# Shaping an antibody against the GTE10 bromodomain

The starting design is an antibody Fv, with heavy (HC) and light (LC) variable domains, modelled on the bromodomain of the Arabidopsis thaliana transcription factor GTE10.

Target: YTVASVMKECETLLNRLWSHKSGWPFRTPVDPVMLNIPDYFNVIKHPMDLGTIRSRLCKGEYSSPLDFAADVRLTFSNSIAYNPPGNQFHTMAQGISKYFESGWKSI

Starting design: VH: QVQLVQSGAEVKKPGSSVKVSCKASGGTFSNYVIHWVRQAPGQGLEWIGRINPRFDLTNYNQKFKGRATITADKSTSTAYMELSSLRSEDTAVYYCARPDKSPLGLIAYWGQGTLVTVSS VL: QIQLTQSPSSLSASVGDRVTITCSASSSVSSIYWYQQKPGKAPKAWIYYTSNLQSGVPSRFSGSGSGTDYTLTISSLQPEDFATYYCQQSRGQHTTFGGGTKVEIK

In silico complex, binder last:
């Protein structure tokens, strides 16, 4: 595999995450004001989202597929950490994270 | 100035539904979440859920999931809470409430409350 | 979900007394909000971000705490302070209220 072909596979997987039934909460940066969650940045020190990842991928800002995967994992682990167990976004993040890891094994 | 004006008191039979309205004025309706909170006689405040009208995004207390439906009509600046399959323990004053832009998280504005009585 | 336990559930005190109300969270929260409610009225926003007084709240009120343990203190109780006080938190787009503390003046 060339780096270009692997990054194309990352883009394909990202598009699948974007369109996933549980993907919509993760498409844009968390906006604590618009969502009225004032403690978000007290809990989450390194925000990440699929839109930011897409931008970085399109601009060639990932030097390694592992850096892409780290940002995807950060996106979902932030939701799991911020939202208590039983919360719908905690559950959605767990589900889409499993979906990502399954696709990631093929890369 | 922010005002939340709720619909009038209701008397309901067990097994029926109630829909309470909350008309908001003062500020841009879609910029603020609307909370629904109830208080049974002699008891504390119990959060039912909230709606973010900008995203049509609802969050519910698990206790009310499946019975409560919160909606908003941006064209009339009105939020609604419908509670189905009413029981006598649903007798309470129901409030809508809304934060200010700052400080975030503070539920600064409350409606006058709507008494819902469920009796046979 | 994060549960808030208030203590005591009720208290009686004399005018001029120092009154302390506690609010304990089942897991760590970033801050607590406090509300005052008088009979027949909607709750009023009272304290935000743990320690900041809402406009019009007398300086005899204070809030403190961190992690799981929070307090509301009235340094010198006045007759108009008769009310029920509730703590509240919002994490994960969910809100929890404490059970309330009814303050009665002897």
């Amino acid at each position: 595999y060339t780096v270009a072909s692997v990054m194309k596979e990352c883009e394909t997987l990202l598009n699948r995450l974007w369109s996933h039934k549980s993907g919509w909460p993760f498409r844009t940066p968390v906006d604590p004001v618009m969502l009225n969650i004032p403690d978000y940045f007290n809990v989450i020190k390194h925000p990440m989202d699929l839109g930011t990842i897409r931008s970085r991928l399109c601009k060639g800002e990932y030097s390694s597929p592992l850096d892409f995967a780290a940002d995807v994992r950060l996106t979902f682990s932030n939701s799991i950490a911020y939202n208590p167990p039983g919360n719908q976004f905690h559950t959605m993040a767990q589900g889409i994270s499993k979906y990502f890891e399954s696709g990631w094994k093929s890369i | 100035q922010v005002q939340l004006v709720q619909s009038g008191a209701e008397v309901k039979k067990p097994g029926s539904s109630v829909k309470v309205s909350c008309k908001a004025s003062g500020g841009t309706f879609s910029n603020y979440v609307i909370h629904w909170v109830r208080q049974a006689p002699g008891q504390g405040l119990e959060w039912i859920g909230r709606i973010n009208p900008r995203f049509d995004l609802t969050n519910y207390n698990q206790k009310f999931k499946g019975r409560a439906t919160i909606t908003a009509d941006k064209s009339t600046s009105t939020a609604y809470m419908e509670l189905s399959s009413l029981r006598s323990e649903d007798t309470a004053v129901y409030y809508c409430a809304r934060p200010d832009k700052s400080p975030l998280g503070l539920i600064a504005y409350w409606g006058q409350g709507t008494l819902v009585t469920v009796s046979s | 979900q994060i549960q808030l336990t208030q203590s005591p559930s009720s208290l009686s005190a004399s005018v001029g007394d120092r009154v302390t109300i506690t609010c304990s969270a089942s897991s760590s929260v970033s801050s607590i909000y406090w509300y005052q409610q008088k009979p027949g009225k909607a709750p009023k926003a009272w304290i935000y971000y743990t320690s900041n007084l809402q406009s019009g709240v007398p300086s005899r009120f204070s809030g403190s705490g961190s992690g799981t343990d929070y307090t509301l203190t009235i340094s010198s109780l006045q007759p108009e302070d008769f009310a029920t006080y509730y703590c509240q938190q919002s994490r994960g787009q969910h809100t929890t209220f404490g059970g309330g503390t009814k303050v009665e003046i002897k």

Numbering runs sequentially along each chain. Binder residues carry HC or LC, and unprefixed residues belong to the target. All structures, and all verdicts on binding, are computed rather than measured.

The heavy chain gathers around the target's V33–P38 stretch, where a helix gives way to a loop. HC F55 lies against M34 and L35, HC L104 covers V33 and P38, and HC R50 hydrogen-bonds to the backbone of L35 and N36. The light chain's CDR-L3 loop reaches I37, D39, Y82, P84 and N87.

## Round 1

Problem: What happens to affinity when LC G92S/Q93G is introduced?

Solution: Predicted affinity rises, and this variant becomes the working design. In CDR-L3, LC S92 keeps glycine's backbone hydrogen bond to Y82 and loses the one to N87. It also bonds to N83 and packs against Y82, which LC R91 stops doing. LC G93 gives up most of glutamine's contact with I37. Serine's added contacts may outweigh these losses, but neither change is tested alone.

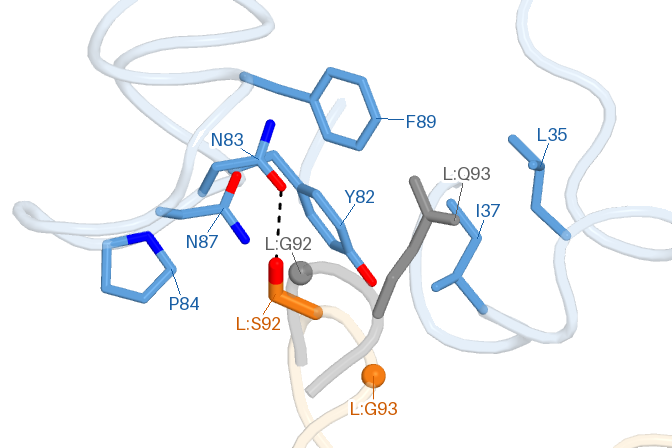
LC G92S/Q93G near I37, Y82, N83 and N87, with old side chains gray, new ones orange and target residues blue. These views use one predicted model apiece and draw its polar contacts as dashes; the description keeps to bonds found in a majority of the models.

## Round 2

Problem: I need a binder at least as good as the working design. Does HC R54E/P99N clear that bar?

Solution: No, it is predicted to fall far short. HC R54 in CDR-H2 rests on M34, while HC P99 in CDR-H3 now only grazes N36. The variant has no reliable placement, so contacts cannot tell us whether the charge reversal or the proline's replacement is responsible.

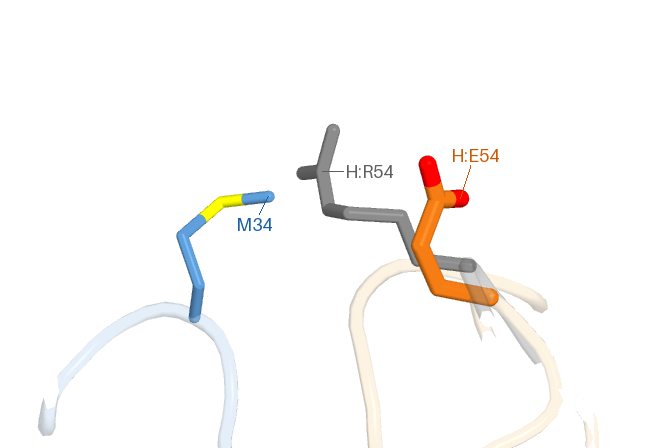
HC R54E beside M34.

## Round 3

Problem: Is HC V33I/LC S92M deleterious to binding?

Solution: Yes, severely so in the prediction. Beforehand, HC V33 in CDR-H1 touches N36, and LC S92 fits against Y82 and N83; afterward, no convincing complex emerges. Both side chains grow and serine's hydroxyl disappears, so crowding or lost hydrogen bonding could be the cause.

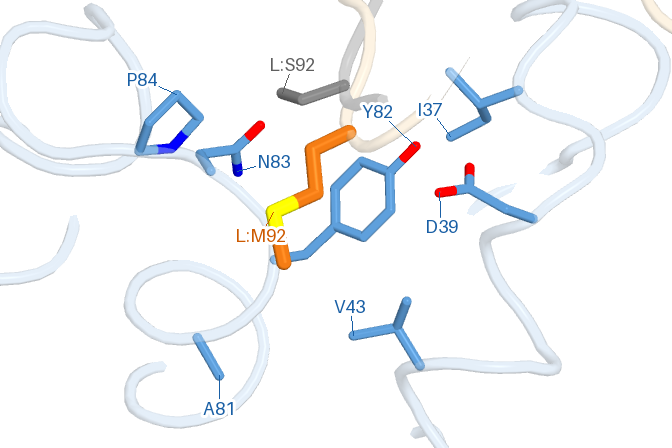
LC S92M among D39, Y82, N83 and P84.

## Round 4

Problem: What does HC V33T/N52I do to affinity?

Solution: It sharply lowers predicted affinity. Threonine adds polarity where HC V33 meets N36, and isoleucine cannot make the side-chain hydrogen bond from HC N52, in CDR-H2, to the M34 backbone. With the variant's position uncertain, the blame cannot be divided.

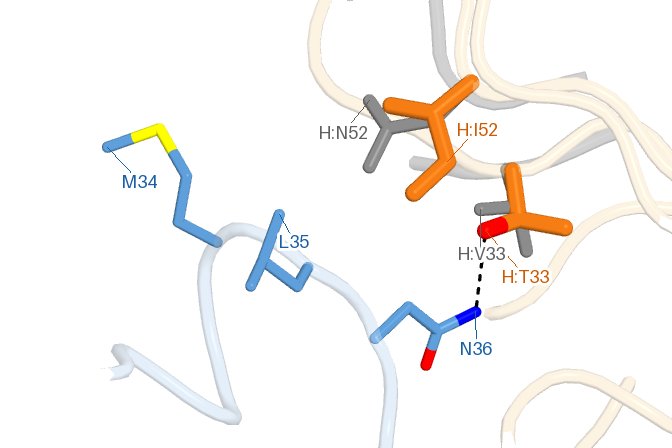
HC V33T/N52I alongside M34, L35 and N36.

## Round 5

Problem: What happens to affinity with HC L57V/LC S92V?

Solution: Computed affinity falls, and the antibody sits differently. HC L57 in CDR-H2 lies against F89, whereas its shorter replacement meets N42. LC V92 merely brushes P38, without serine's bonds to Y82 and N83. Losing either foothold might explain the shift.

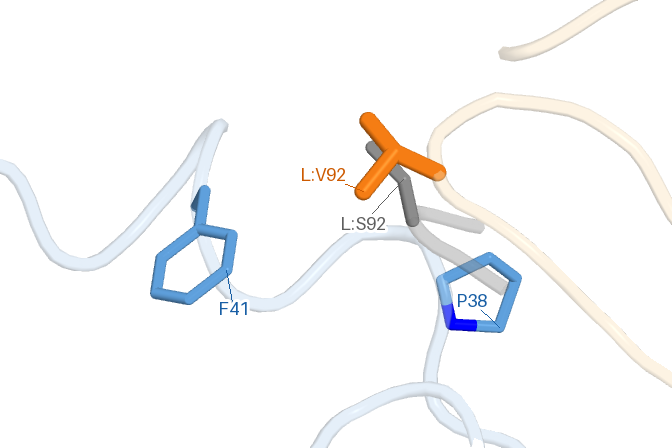
LC S92V near P38 and F41, with the old binder laid onto the new pose.

## Round 6

Problem: Does LC S30K at least match the working design?

Solution: No, it is expected to bind far more weakly. LC S30 in CDR-L1 sits against N42, and the lysine variant finds no dependable pose. A long, charged side chain may fit poorly here, even with acidic D39 nearby.

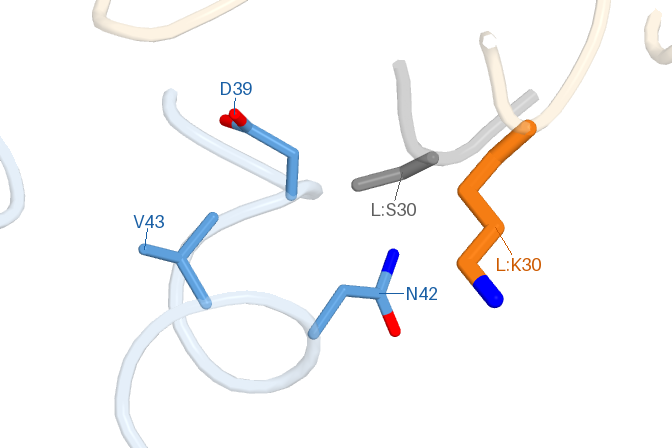
LC S30K near D39, N42 and V43.

## Round 7

Problem: Is HC F55V deleterious to binding?

Solution: Yes, the predicted loss is large. HC F55 in CDR-H2 spreads its ring across hydrophobic M34 and L35. The variant cannot be placed with confidence, but valine, though also hydrophobic, is probably too short to cover that patch.

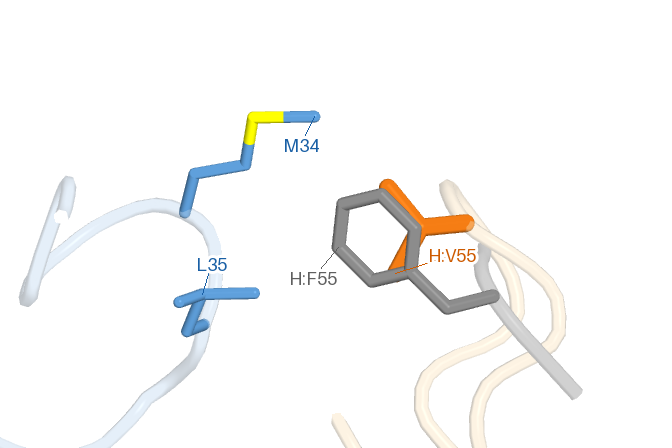
HC F55V beside M34 and L35.

## Round 8

Problem: What does HC N52V/LC H94Y do to affinity?

Solution: It raises predicted affinity, and both changes join the working design. HC V52 trades the hydrogen bond to M34's backbone for packing against L35. In CDR-L3, where histidine had come to barely reach N87, LC Y94 hydrogen-bonds to it and leans on P84, as suits an aromatic ring bearing a hydroxyl.

Elsewhere, HC N31 meets M34, HC P99 settles against N36, and the HC G105 backbone bonds to N36, while LC S30 loses its packing with N42. Either change could drive the gain. Evidently the HC N52 bond is dispensable here, so its loss alone is a doubtful explanation for round 4.

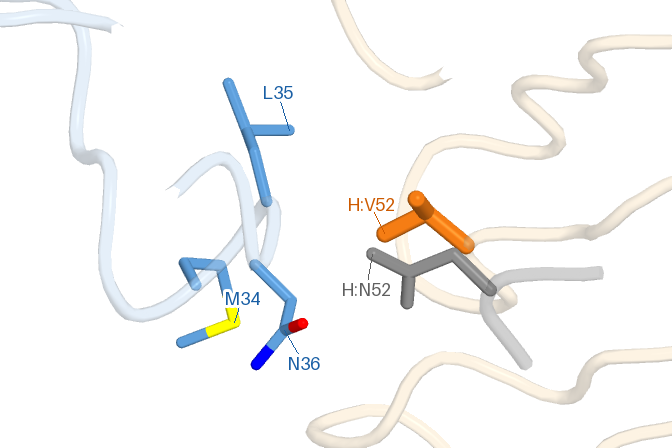
HC N52V alongside M34, L35 and N36.

## Round 9

Problem: What happens to affinity when HC L104D is introduced?

Solution: Modelled affinity drops steeply. HC L104 in CDR-H3 covers P32, V33 and P38, while the aspartate variant has no trustworthy pose. A carboxylate would probably shed water against this nonpolar patch and gain little in return.

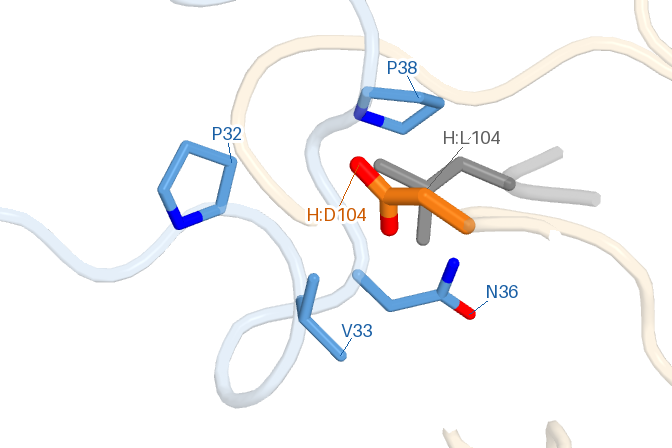
HC L104D among P32, V33, N36 and P38.

## Round 10

Problem: I need to equal or beat the working design. Does LC S92D manage that?

Solution: No, the prediction puts it far below. LC S92 now packs against Y82, bonds to that residue's backbone, and uses its own backbone to bond with D39 and Y82. No clear arrangement survives with aspartate, which may be too large for the site or be repelled by D39.

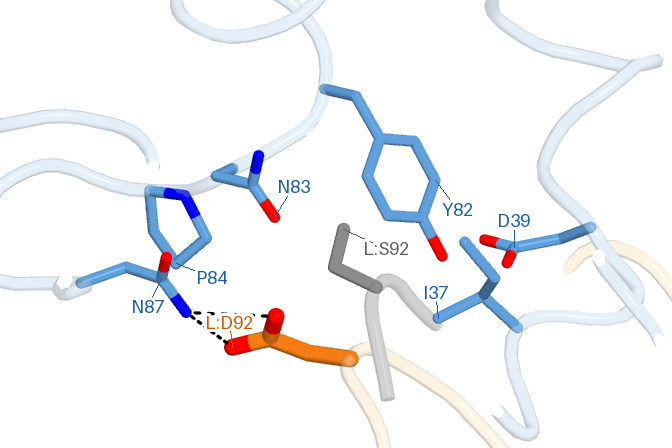
LC S92D near D39, Y82 and N83.

## Round 11

Problem: Is HC R50L/G105H deleterious to binding?

Solution: Yes, it is predicted to be highly damaging. HC R50 in CDR-H2 bonds to the backbone of L35 and N36, and HC G105 in CDR-H3 bonds to N36 through its own backbone. Leucine lacks arginine's hydrogen-bond donors, and histidine may crowd the target loop. Without a credible pose, both explanations remain open.

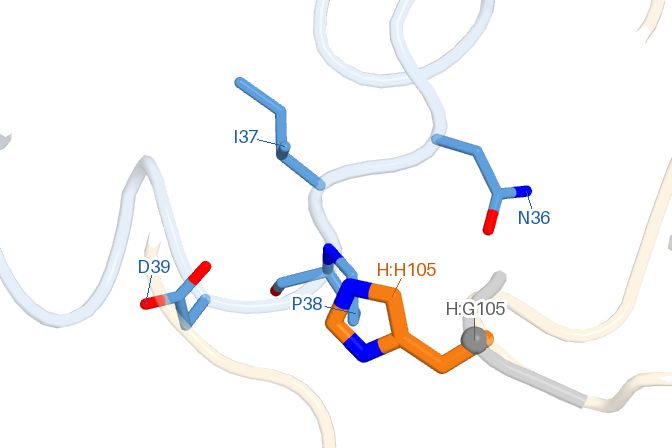
HC G105H near N36, I37, P38 and D39, with the variant laid onto the earlier design's pose.

## Round 12

Problem: What does HC R50Y/G105L do to affinity?

Solution: It greatly lowers computed affinity. The same bonds to L35 and N36 are at stake, and the complex is again unresolved. Tyrosine can donate a hydrogen bond but may not reproduce arginine's geometry, while leucine adds bulk where glycine has none. Neither round separates the two positions.

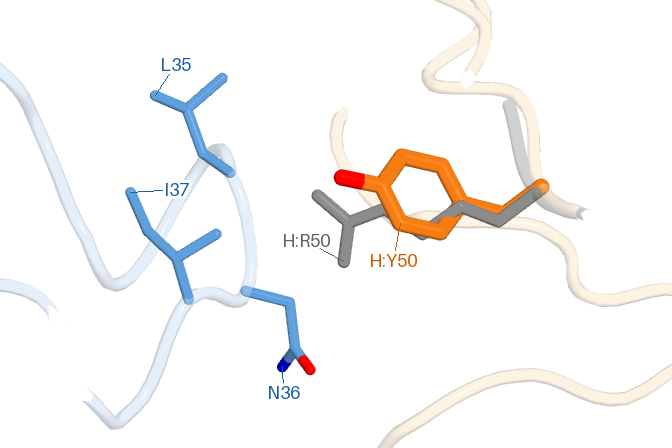
HC R50Y near L35, N36 and I37, with the variant laid onto the earlier design's pose.

## Round 13

Problem: What happens to affinity with HC L104G/LC Y94S?

Solution: Predicted affinity plunges. Glycine removes the side chain covering P32, V33 and P38, and serine lacks the ring and reach with which LC Y94 meets P84 and N87. No reliable new contacts can be read, but stripping surface from both CDR3 loops is a plausible cause.

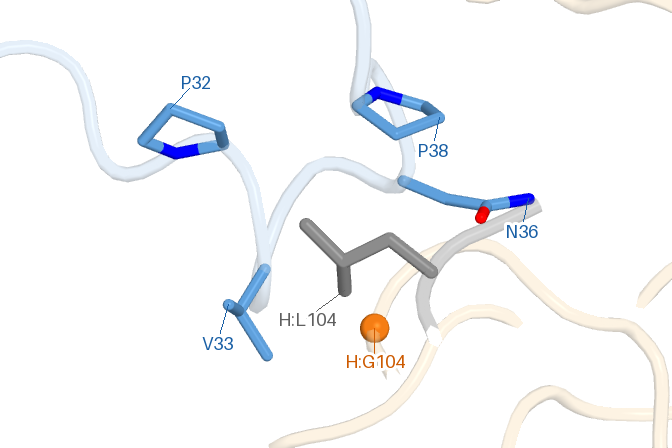
HC L104G among P32, V33, N36 and P38.

## Round 14

Problem: Is LC R91E/S92E at least as good as the working design?

Solution: No, its expected binding is much weaker. LC R91, initially salt-bridged to D39, now hardly touches it, whereas LC S92 engages both D39 and Y82. The variant's placement is uncertain. Two glutamates near D39 could be repelled, consistent with round 10, though bulk at LC position 92 may also matter.

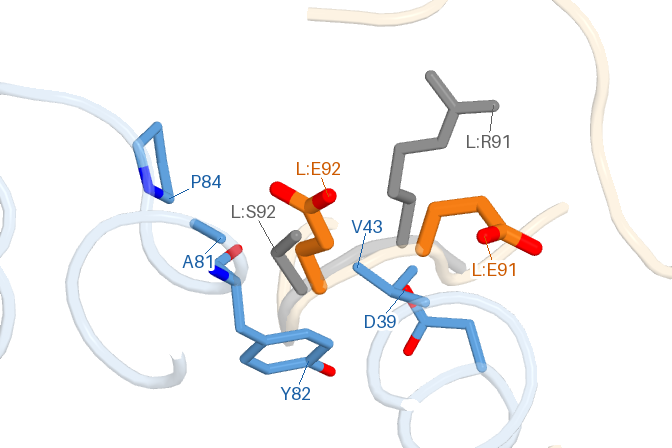
LC R91E/S92E near D39, Y82 and P84, with the variant laid onto the earlier design's pose.

## Round 15

Problem: Is HC P99G deleterious to binding?

Solution: No, it is predicted to be advantageous, and it is kept. Proline's packing against N36 disappears, and glycine makes no lasting target contact. However, the HC D100 backbone gains a hydrogen bond to N36, and HC L104 now packs there too. Replacing rigid proline probably lets CDR-H3 adjust so that these residues fit better.

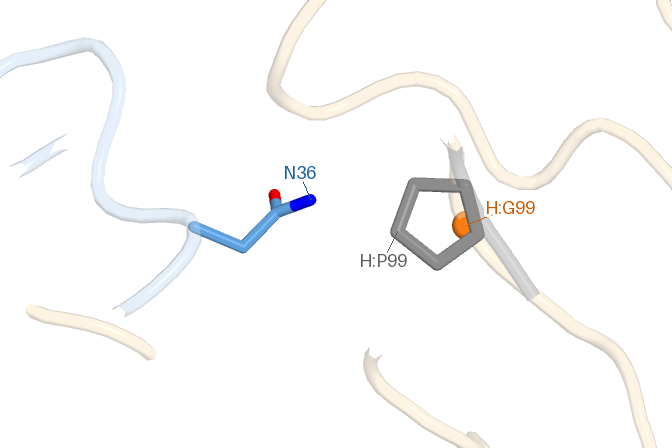
HC P99G beside N36.

## The final design and what the target wants

The best design carries HC N52V/P99G and LC G92S/Q93G/H94Y, from rounds 1, 8 and 15. It is predicted to bind far better than the start, with a confidently modelled interface.

Final design: VH: QVQLVQSGAEVKKPGSSVKVSCKASGGTFSNYVIHWVRQAPGQGLEWIGRIVPRFDLTNYNQKFKGRATITADKSTSTAYMELSSLRSEDTAVYYCARGDKSPLGLIAYWGQGTLVTVSS VL: QIQLTQSPSSLSASVGDRVTITCSASSSVSSIYWYQQKPGKAPKAWIYYTSNLQSGVPSRFSGSGSGTDYTLTISSLQPEDFATYYCQQSRSGYTTFGGGTKVEIK

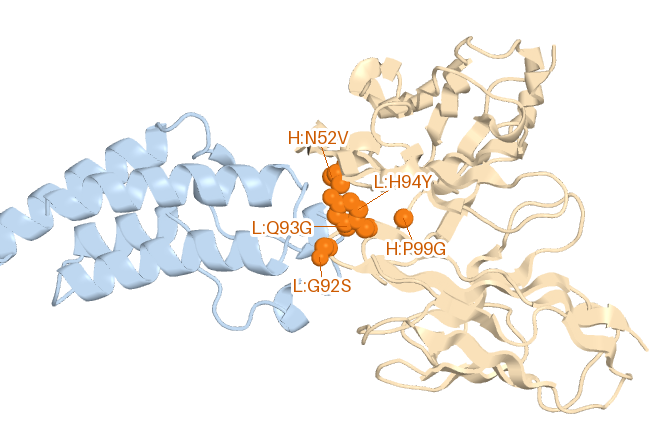
The whole final complex, with the target pale blue, the binder pale orange and side chains that differ from the start as orange spheres.

The predictions favor substantial hydrophobic side chains over the target's nonpolar patches: HC F55 on M34 and L35, and HC L104 on V33 and P38. Around N36, they favor hydrogen bonds from HC R50 and the backbones of HC D100 and HC G105, apparently helped by a flexible glycine at HC position 99.

On the light chain, they favor small, polar serines, with LC S92 against Y82 and LC S30 hydrogen-bonding to N42 in the final model, plus aromatic LC Y94 at P84 and N87. The preferences for HC R50, HC G105 and LC Y94 are less certain, since these positions change only in pairs.

They argue against shrinking HC F55, putting an acid at HC L104, placing lysine at LC S30, or making LC S92 acidic or bulkier.